# Mutating an antibody Fv against a Cytophagales RES domain-containing protein

Target, a RES domain-containing protein from Cytophagales: MDCYRIVLRTHAATPLGFGQGAGRWNSRLHPVIYASSSVSLAMTEYLCIKGHALLESPWSLLTYRVQGDIPYLETDSLPKGWDTRPYALISQQLGDDWQRRQTSVALKVPSARLLLSAYPREHNVVLNPFHPEFLSKVKVKAVEDLYFHLNNWATGKSNPVR

Starting Fv: VH: EVQLVESGGGLVQPGRSLRLSCAASGFDFEYYIMHWVRQVPGKGLEWVSGILPDGSPIGYVKSVKGRFTISRDNAKNSLYLQMNSLRAEDTALYYCVKLLFYEDDTEDFDSWGQGTLVTVSS VL: DIQMTQSPSTLSASVGDRVTITCRASQSIFRAVAWYQQKPGKAPKFLIYKASSLARGTPSRFSGSGDGTEFSLTISSLQPDDFATYYCLELYQPLFTFGQGTKVEIK

Predicted structure:
Amino acid sequence: MDCYRIVLRTHAATPLGFGQGAGRWNSRLHPVIYASSSVSLAMTEYLCIKGHALLESPWSLLTYRVQGDIPYLETDSLPKGWDTRPYALISQQLGDDWQRRQTSVALKVPSARLLLSAYPREHNVVLNPFHPEFLSKVKVKAVEDLYFHLNNWATGKSNPVR
Amino acid sequence: EVQLVESGGGLVQPGRSLRLSCAASGFDFEYYIMHWVRQVPGKGLEWVSGILPDGSPIGYVKSVKGRFTISRDNAKNSLYLQMNSLRAEDTALYYCVKLLFYEDDTEDFDSWGQGTLVTVSS
Amino acid sequence: DIQMTQSPSTLSASVGDRVTITCRASQSIFRAVAWYQQKPGKAPKFLIYKASSLARGTPSRFSGSGDGTEFSLTISSLQPDDFATYYCLELYQPLFTFGQGTKVEIK
């Protein structure tokens, strides 16, 4: 399957690079790569996180192709509070256990930005860059410039006219 | 100030064991991937092994796999390399290394220790 | 595993010369290459990351280039301090691989 990741354009030079930061499905002890099942979901995730700050930087879209079937986290396995803001230790523990056990290269997880009824049709994908099969199963299919086109709304403090 | 101080090197006979240690300070050691890199005298650099913050090994260079074990103690800010069944070709200067390979931190530079010499000779 | 083939093994040059060292990866690694300088008795020094970005404190006479499988390190005007051994390192994925090294010597 294909999955999609947005990075700063300068970071597209190393498309399998990863940060040491924590996220919803990992602690800082277990570095992973976050991607989405669609470009629109990847953009939605960034719009929700960055807001108007998205317009201050040049972005790139990475397309990964992941070979083989990708397991998904069953909805019955979701702990209470998995979708809280900010994210909490309980969902991180699930992702950390998955990453440490190396049971798969990738894991499909629900997005906290979407209704759970959209899962697993729409989902995020967590990649384990330290899995023994990562290189053989994950390929960089494309690296493309990505532009966010947001409407400017008149609010009483308008942008300069061009 | 980042400091990495290796110890535990020495002269040993083939087939014996050594344990290398690296004391780390000046950074949040428990959150960093750590590495061992060796240099055979008169030759180039060779990555030996790395270890995740949680203590899971990244892997081992083929020539040491099954004989060497990387480990860490985050409470003591220490990195270790257990070297079993030592061979003459393991003779090298062993460096403790915090390598830069994360794309989101361009101001964070890699740091190397001074190295500890391991000599495997009859 | 990714293999890094570095050339030349030894390079003789004079102060003021332009020198170029190359590394070839066994597969595309995009721009996931670092370059190091090492002097005798010293630990390696970080020079360049992401193929072409200068590390803090790297003199501007150093430059890196390349994308995919072919990479180079260039010193535009060799200085006395630049006589050393240089290594490339691939950082595309674990397990990481150094090139064999290039010794830059006084001609």
């Amino acid at each position: 399957m294909d999955c999609y990741r947005i990075v700063l354009r300068t970071h597209a030079a190393t498309p399998l690079g990863f940060g040491q930061g924590a996220g919803r499905w990992n602690s800082r002890l277990h570095p992973v790569i976050y991607a989405s099942s669609s470009v629109s979901l990847a953009m939605t995730e960034y719009l929700c996180i960055k807001g108007h700050a998205l317009l201050e930087s040049p972005w790139s879209l990475l397309t990964y192709r992941v070979q083989g079937d990708i397991p998904y986290l069953e909805t019955d396995s979701l702990p209470k509070g998995w979708d809280t803001r900010p994210y909490a230790l309980i969902s991180q523990q699930l992702g950390d256990d998955w990453q440490r056990r190396q049971t798969s290269v990738a894991l499909k997880v629900p997005s906290a930005r979407l209704l759970l009824s959209a899962y697993p049709r729409e989902h995020n994908v967590v990649l384990n860059p330290f899995h023994p099969e990562f290189l053989s199963k994950v390929k960089v299919k494309a690296v493309e410039d990505l532009y966010f086109h947001l409407n400017n709304w008149a609010t009483g403090k308008s942008n300069p006219v061009r | 100030e980042v400091q990495l101080v290796e110890s535990g090197g020495g002269l040993v006979q083939p087939g014996r064991s050594l344990r290398l240690s690296c004391a780390a300070s000046g950074f949040d050691f428990e959150y960093y991937i750590m590495h061992w890199v060796r240099q055979v005298p008169g030759k180039g650099l060779e990555w030996v092994s790395g270890i995740l913050p949680d203590g899971s090994p990244i892997g081992y260079v083929k020539s040491v796999k099954g004989r060497f074990t990387i480990s860490r103690d985050n409470a003591k800010n220490s990195l270790y390399l257990q070297m079993n069944s030592l061979r003459a070709e393991d003779t090298a200067l062993y460096y403790c290394v915090k390598l830069l390979f994360y794309e989101d931190d361009t101001e964070d530079f890699d740091s190397w220790g001074q190295g500890t010499l391991v000599t495997v000779s009859s | 595993d990714i293999q890094m083939t570095q050339s030349p093994s030894t390079l003789s040059a004079s102060v003021g010369d332009r020198v170029t060292i190359t590394c070839r990866a066994s597969q595309s690694i995009f721009r996931a290459v670092a370059w190091y300088q090492q002097k005798p008795g010293k630990a390696p020094k970080f020079l360049i990351y992401k193929a072409s970005s200068l590390a803090r404190g790297t003199p501007s006479r150093f430059s890196g280039s390349g994308d995919g499988t072919e990479f180079s390190l260039t010193i535009s005007s060799l200085q006395p301090d630049d006589f050393a051994t240089y290594y490339c390192l691939e950082l595309y994925q674990p397990l990481f691989t150094f090139g064999q090294g290039t010794k830059v010597e006084i001609k």

The site is mostly loop. The heavy chain (HC) covers target F18, Q20, R28 to H30 and F130, while the light chain (LC) lies along A13 to L16 and reaches F130, L135 and V140. Antibody residues carry an HC or LC prefix, and unprefixed residues belong to the target. Numbering is sequential along each chain.

All structures and outcomes here come from a model, so treat them as plausible predictions that no experiment has checked. Each round mutates the incumbent, meaning the best design so far.

## Round 1: HC Y102E

HC Y102, in CDR-H3, rests against F18 and Q20 and hydrogen-bonds to the latter. With glutamate there, predicted binding is weaker, so the starting design stays. The model cannot place this variant reliably. A charged side chain is probably a poor substitute for an aromatic ring beside F18.

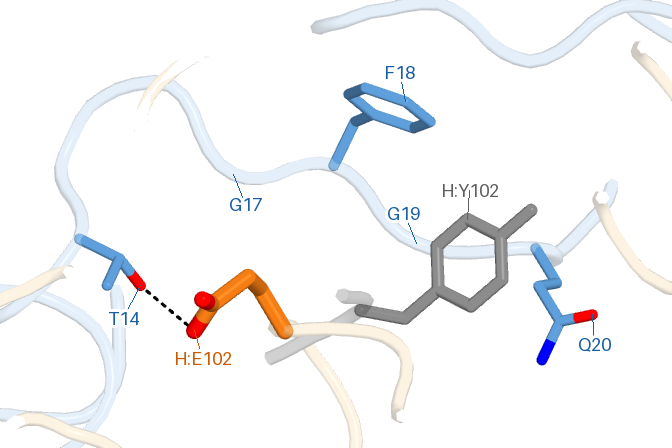
HC Y102E near T14 and G17 to Q20, with the old side chain gray, the new one orange and target residues blue. Dashes in these pictures mark polar contacts in a single prediction; a bond that most other predictions lack is treated as absent in the text.

## Round 2: LC P94V

LC P94, in CDR-L3, touches F130. Valine comes out far ahead in the prediction and becomes part of the incumbent.

LC V94 reaches both F18 and F130, suggesting that its branched hydrocarbon fills the space by these rings better. Elsewhere, LC A32 gains a backbone-to-backbone hydrogen bond with A13, LC K50 bonds to the T10 backbone, and LC I2 meets L135 as LC Q93 slips off it. Removing proline may let the light chain settle differently.

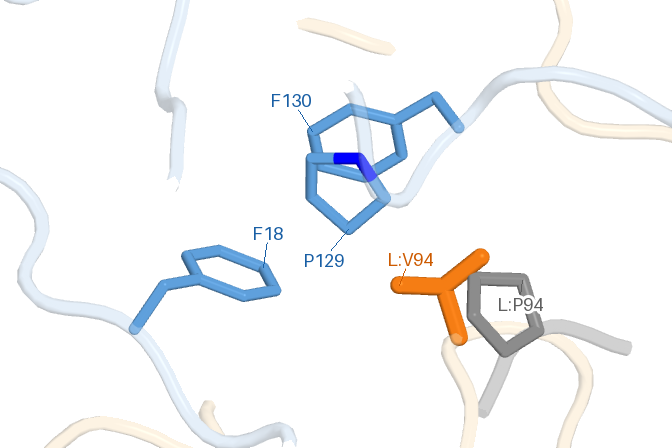
LC P94V beside F18, P129 and F130.

## Round 3: HC L100A and HC Y102N

In CDR-H3, HC L100 contacts Q20, while HC Y102 covers F18 to Q20 and hydrogen-bonds to Q20. Predicted binding is much weaker, and both mutations are dropped. No dependable pose emerges. Shrinking both side chains likely removes packing against this target loop, though their effects cannot be separated.

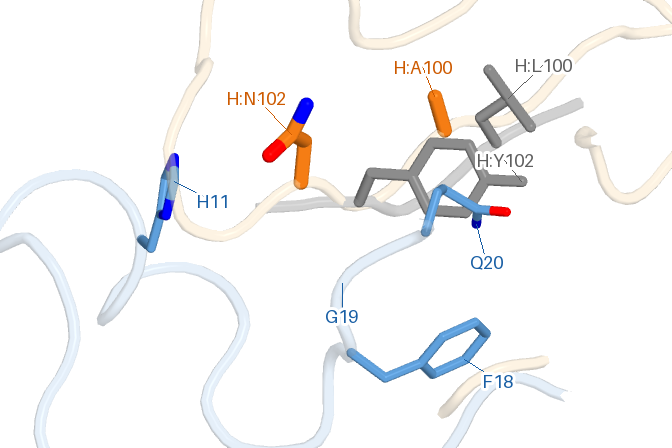
HC L100A and HC Y102N with H11, F18, G19 and Q20.

## Round 4: HC Y31W

HC Y31, in CDR-H1, lies against R28 and L29. The prediction puts tryptophan behind, so tyrosine stays. HC W31 keeps R28 but loses L29, so the larger ring may sit less well across the pair in this design.

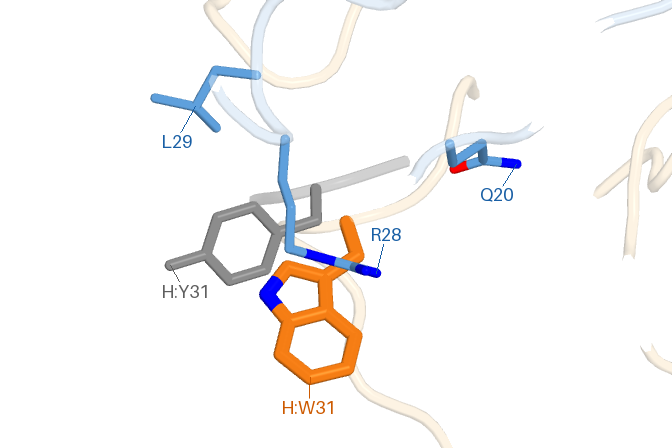
HC Y31W beside Q20, R28 and L29.

## Round 5: HC L100R, HC F101G and LC Y92S

HC L100 touches Q20, its neighbor HC F101 grazes F18, and LC Y92 in CDR-L3 sits against P15, L16 and L135. This variant comes out far behind in the prediction and is discarded. Its placement is uncertain. Losing two aromatic rings plausibly costs hydrophobic contact, and the added charge could also contribute.

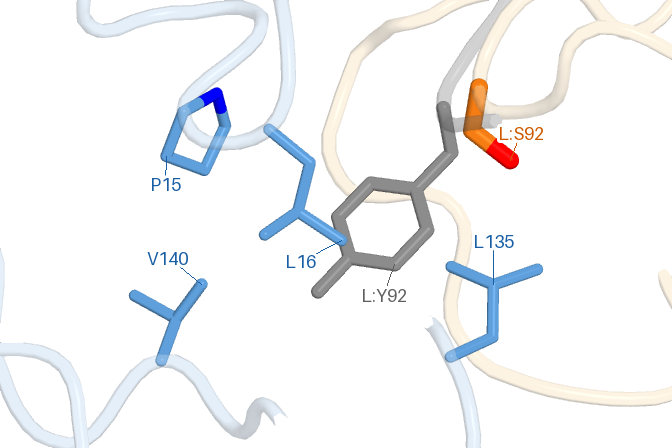
LC Y92S among P15, L16, L135 and V140.

## Round 6: LC R31Y and LC Y92G

LC R31, in CDR-L1, touches A13 and shares a backbone hydrogen bond with it. LC Y92 covers P15, L16 and L135. The incumbent holds, as predicted binding is much weaker for the pair. Again there is no trustworthy pose. Loss of LC Y92 is shared with round 5, making it a suspect, but neither round isolates it.

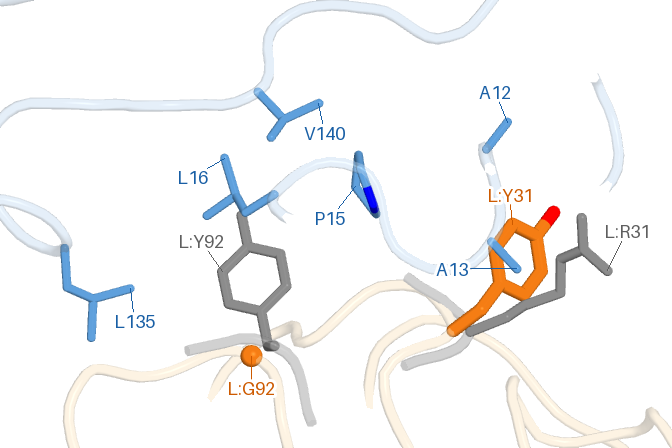
LC Y92G and LC R31Y, overlaid on the earlier design's pose, with A12, A13, P15, L16, L135 and V140.

## Round 7: HC Y32F and LC K50F

HC Y32, in CDR-H1, contacts Q20. LC K50, in CDR-L2, touches A13 and hydrogen-bonds to the T10 backbone. The double mutant falls far behind in the prediction and is set aside.

HC F32 still meets Q20, and LC F50 lies against A13 and T14, but the T10 bond is gone. Phenylalanine cannot replace lysine as a hydrogen-bond donor, a likely cost, although the lost tyrosine hydroxyl may matter too.

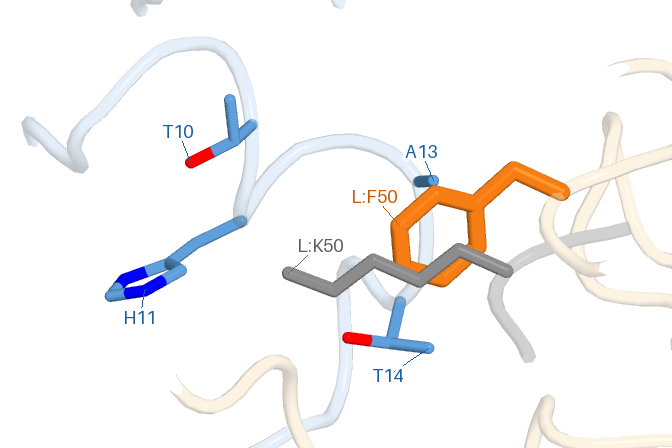
LC K50F with T10, H11, A13 and T14.

## Round 8: HC I58M and LC V94E

HC I58, in CDR-H2, touches F130, and LC V94 touches both F18 and F130. Predicted binding is far weaker, so neither mutation is kept. The model finds no convincing arrangement. Burying a carboxylate beside two phenylalanines is the likeliest problem, but methionine is not tested alone.

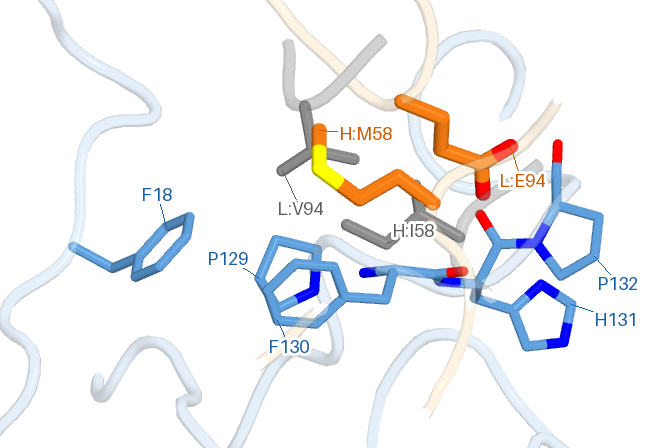
LC V94E and HC I58M, overlaid on the earlier design's pose, with F18 and P129 to P132.

## Round 9: HC Y32I, HC F101H and LC Q93N

HC Y32 rests on Q20, while HC F101 only brushes F18 and LC Q93, in CDR-L3, only brushes L135. Together the mutations come out ahead in the prediction, and all three carry forward.

HC H101 now lies against F18 and Q20, LC N93 settles onto L135, and HC Y102 reaches T14. HC I32 hardly reaches Q20. Closer fits in CDR-H3 and CDR-L3 may outweigh that loosening, but no single mutation can take the credit.

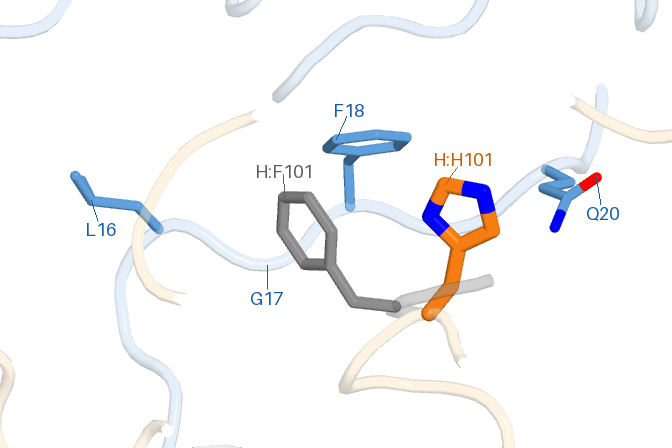
HC F101H beside L16, G17, F18 and Q20.

## Round 10: HC I33L and HC D110H

HC I33, in CDR-H1, contacts F18 and F130. HC D110, in CDR-H3, has no consistent target contact. Predicted binding is stronger, making this the new incumbent.

HC L33 touches the same rings and HC H110 still has no stable partner, so the contacts do not explain the gain. A subtle change in fit or loop shape is possible.

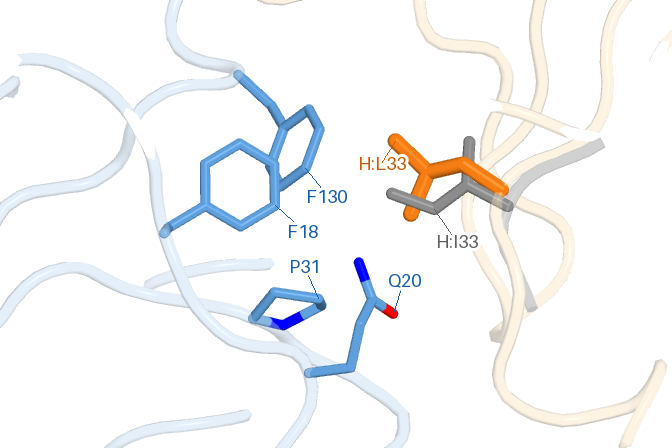
HC I33L with F18, Q20, P31 and F130.

## Round 11: HC L52I

HC L52, in CDR-H2, leans on F130. Its isomer comes out ahead in the prediction and is kept. HC I52 retains F130, while nearby HC D54 gains packing and a backbone-to-backbone hydrogen bond with L29. Branching closer to the main chain may favor a loop shape that matches this target segment.

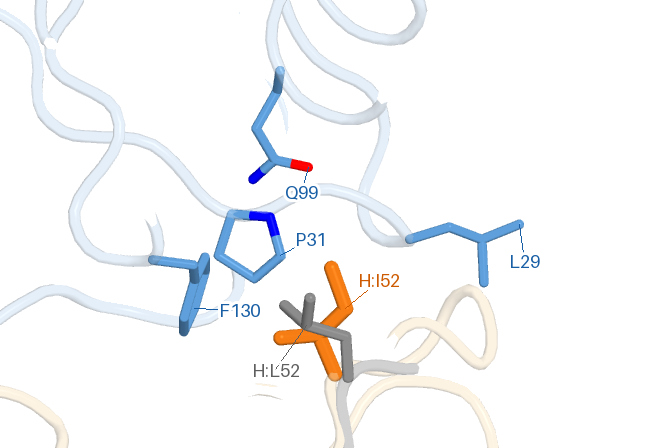
HC L52I among L29, P31, Q99 and F130.

## Round 12: HC H101G and LC R31K

HC H101 contacts G17 and F18, and LC R31 holds A13 through packing and a backbone bond. The pair gives weaker predicted binding and is not retained.

LC K31 preserves the A13 contacts, but HC G101 scarcely reaches F18. HC L33 also loses F18, and HC Y102 loses G19 and its G17 bond. HC E103 gains an R5 salt bridge, F18 contact and a bond to the G19 backbone, apparently too little to compensate. A looser CDR-H3 is a reasonable inference.

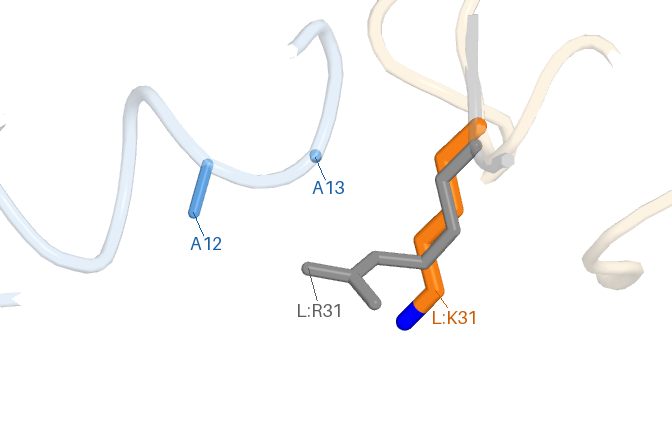
LC R31K next to A12 and A13.

## Round 13: HC Y102H and LC F30I

HC Y102 now covers H11 and G17 to G19, with hydrogen bonds to R5 and the G17 backbone. LC F30, in CDR-L1, spans P15, V140 and V143. The variant lands behind in the prediction, leaving the incumbent unchanged.

HC H102 only bonds to the F18 backbone, and LC I30 keeps just P15, although LC Y92 picks up V140. Both replacements seem too small for the surfaces they inherit.

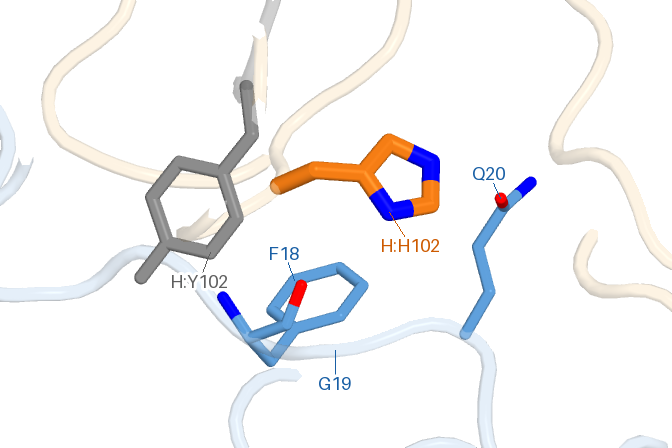
HC Y102H with F18, G19 and Q20, the old binder overlaid on the new pose.

## Round 14: HC Y31W, HC D104G and LC F30W

HC Y31 touches R28 and L29, HC D104 in CDR-H3 hydrogen-bonds to H11, and LC F30 covers P15, V140 and V143. Predicted binding is much weaker, and the set is dropped.

HC W31 keeps both partners this time, so losing L29 is no general explanation for tryptophan's results. HC G104 merely skims H11, and LC W30 shifts to A12 and V143. HC H101 loses G17, and HC Y102 trades its R5 and G17 bonds for one to the T14 backbone. LC A32 gains P15 and LC K50 bonds to the R9 backbone, suggesting a broader shift into a poorer fit.

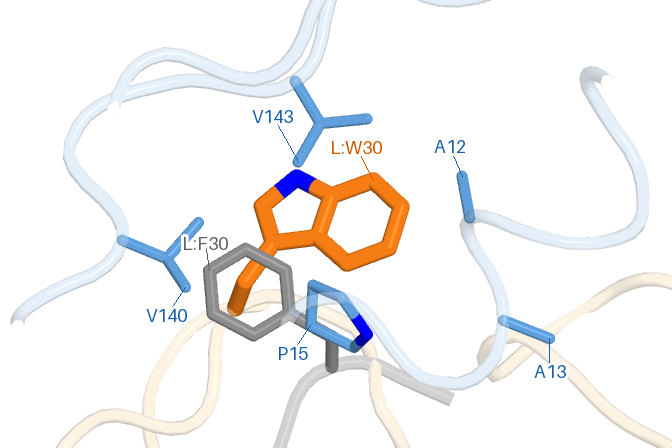
LC F30W among A12, A13, P15, V140 and V143.

## Round 15: HC P53V, HC Y102R and HC D105N

HC P53, in CDR-H2, sits against L29 and P31. HC Y102 engages R5, H11 and G17 to G19, while nearby HC D105 grazes F18 to Q20. The combination comes out far behind in the prediction and is discarded.

HC V53 keeps only L29, HC R102 just brushes H11 and Q20, and HC N105 has no lasting contact. HC D54 loses its hold on L29, and HC H101 loses G17. Arginine may be repelled by R5, and removing proline may unsettle CDR-H2.

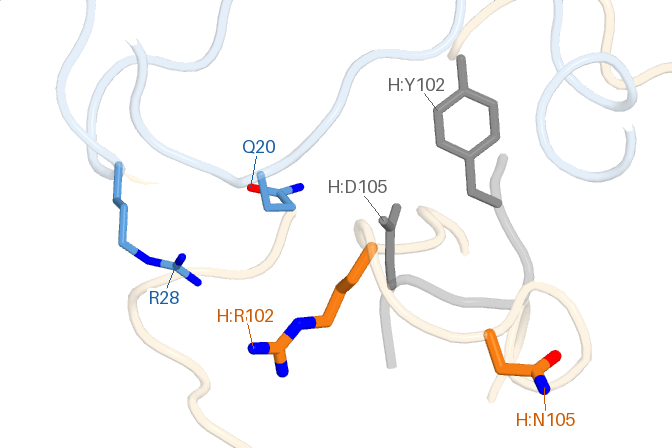
HC Y102R and HC D105N with Q20 and R28, the old binder overlaid on the new pose.

## The final design and what the target wants

The best design is the round 11 incumbent: VH: EVQLVESGGGLVQPGRSLRLSCAASGFDFEYILMHWVRQVPGKGLEWVSGIIPDGSPIGYVKSVKGRFTISRDNAKNSLYLQMNSLRAEDTALYYCVKLLHYEDDTEDFHSWGQGTLVTVSS VL: DIQMTQSPSTLSASVGDRVTITCRASQSIFRAVAWYQQKPGKAPKFLIYKASSLARGTPSRFSGSGDGTEFSLTISSLQPDDFATYYCLELYNVLFTFGQGTKVEIK

It carries HC Y32I, HC I33L, HC L52I, HC F101H, HC D110H, LC Q93N and LC P94V. Its predicted binding is much stronger than the starting design's, and its interface is modelled with confidence.

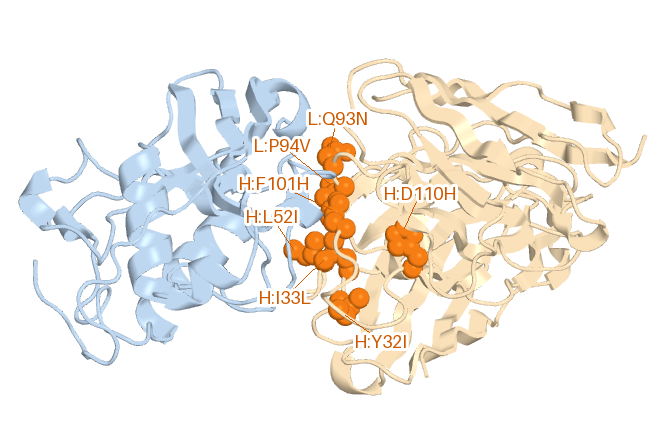
The final complex, with the target pale blue, the binder pale orange and mutated side chains as orange spheres.

The predictions favor branched aliphatic side chains around F18 and F130, supplied by LC V94, HC L33, HC I52 and HC I58. The evidence is cleanest for LC V94 and HC I52, each introduced alone.

They also favor rings on the neighboring surfaces: HC H101 and HC Y102 on the F18 loop, HC Y31 on R28 and L29, LC F30 on P15, V140 and V143, and LC Y92 on L16 and L135. Hydrogen bonds to the target backbone complete the modelled fit, from LC K50 to T10, LC R31 and LC A32 to A13, and HC D54 to L29.

The predictions argue against glutamate at HC 102 and tryptophan at HC 31. Less certainly, because the mutations come in groups, they disfavor charge at LC 94, other replacements for HC Y102, resizing LC F30, stripping the ring from HC 101 or LC 92, and removing the hydrogen-bond donor at LC 50.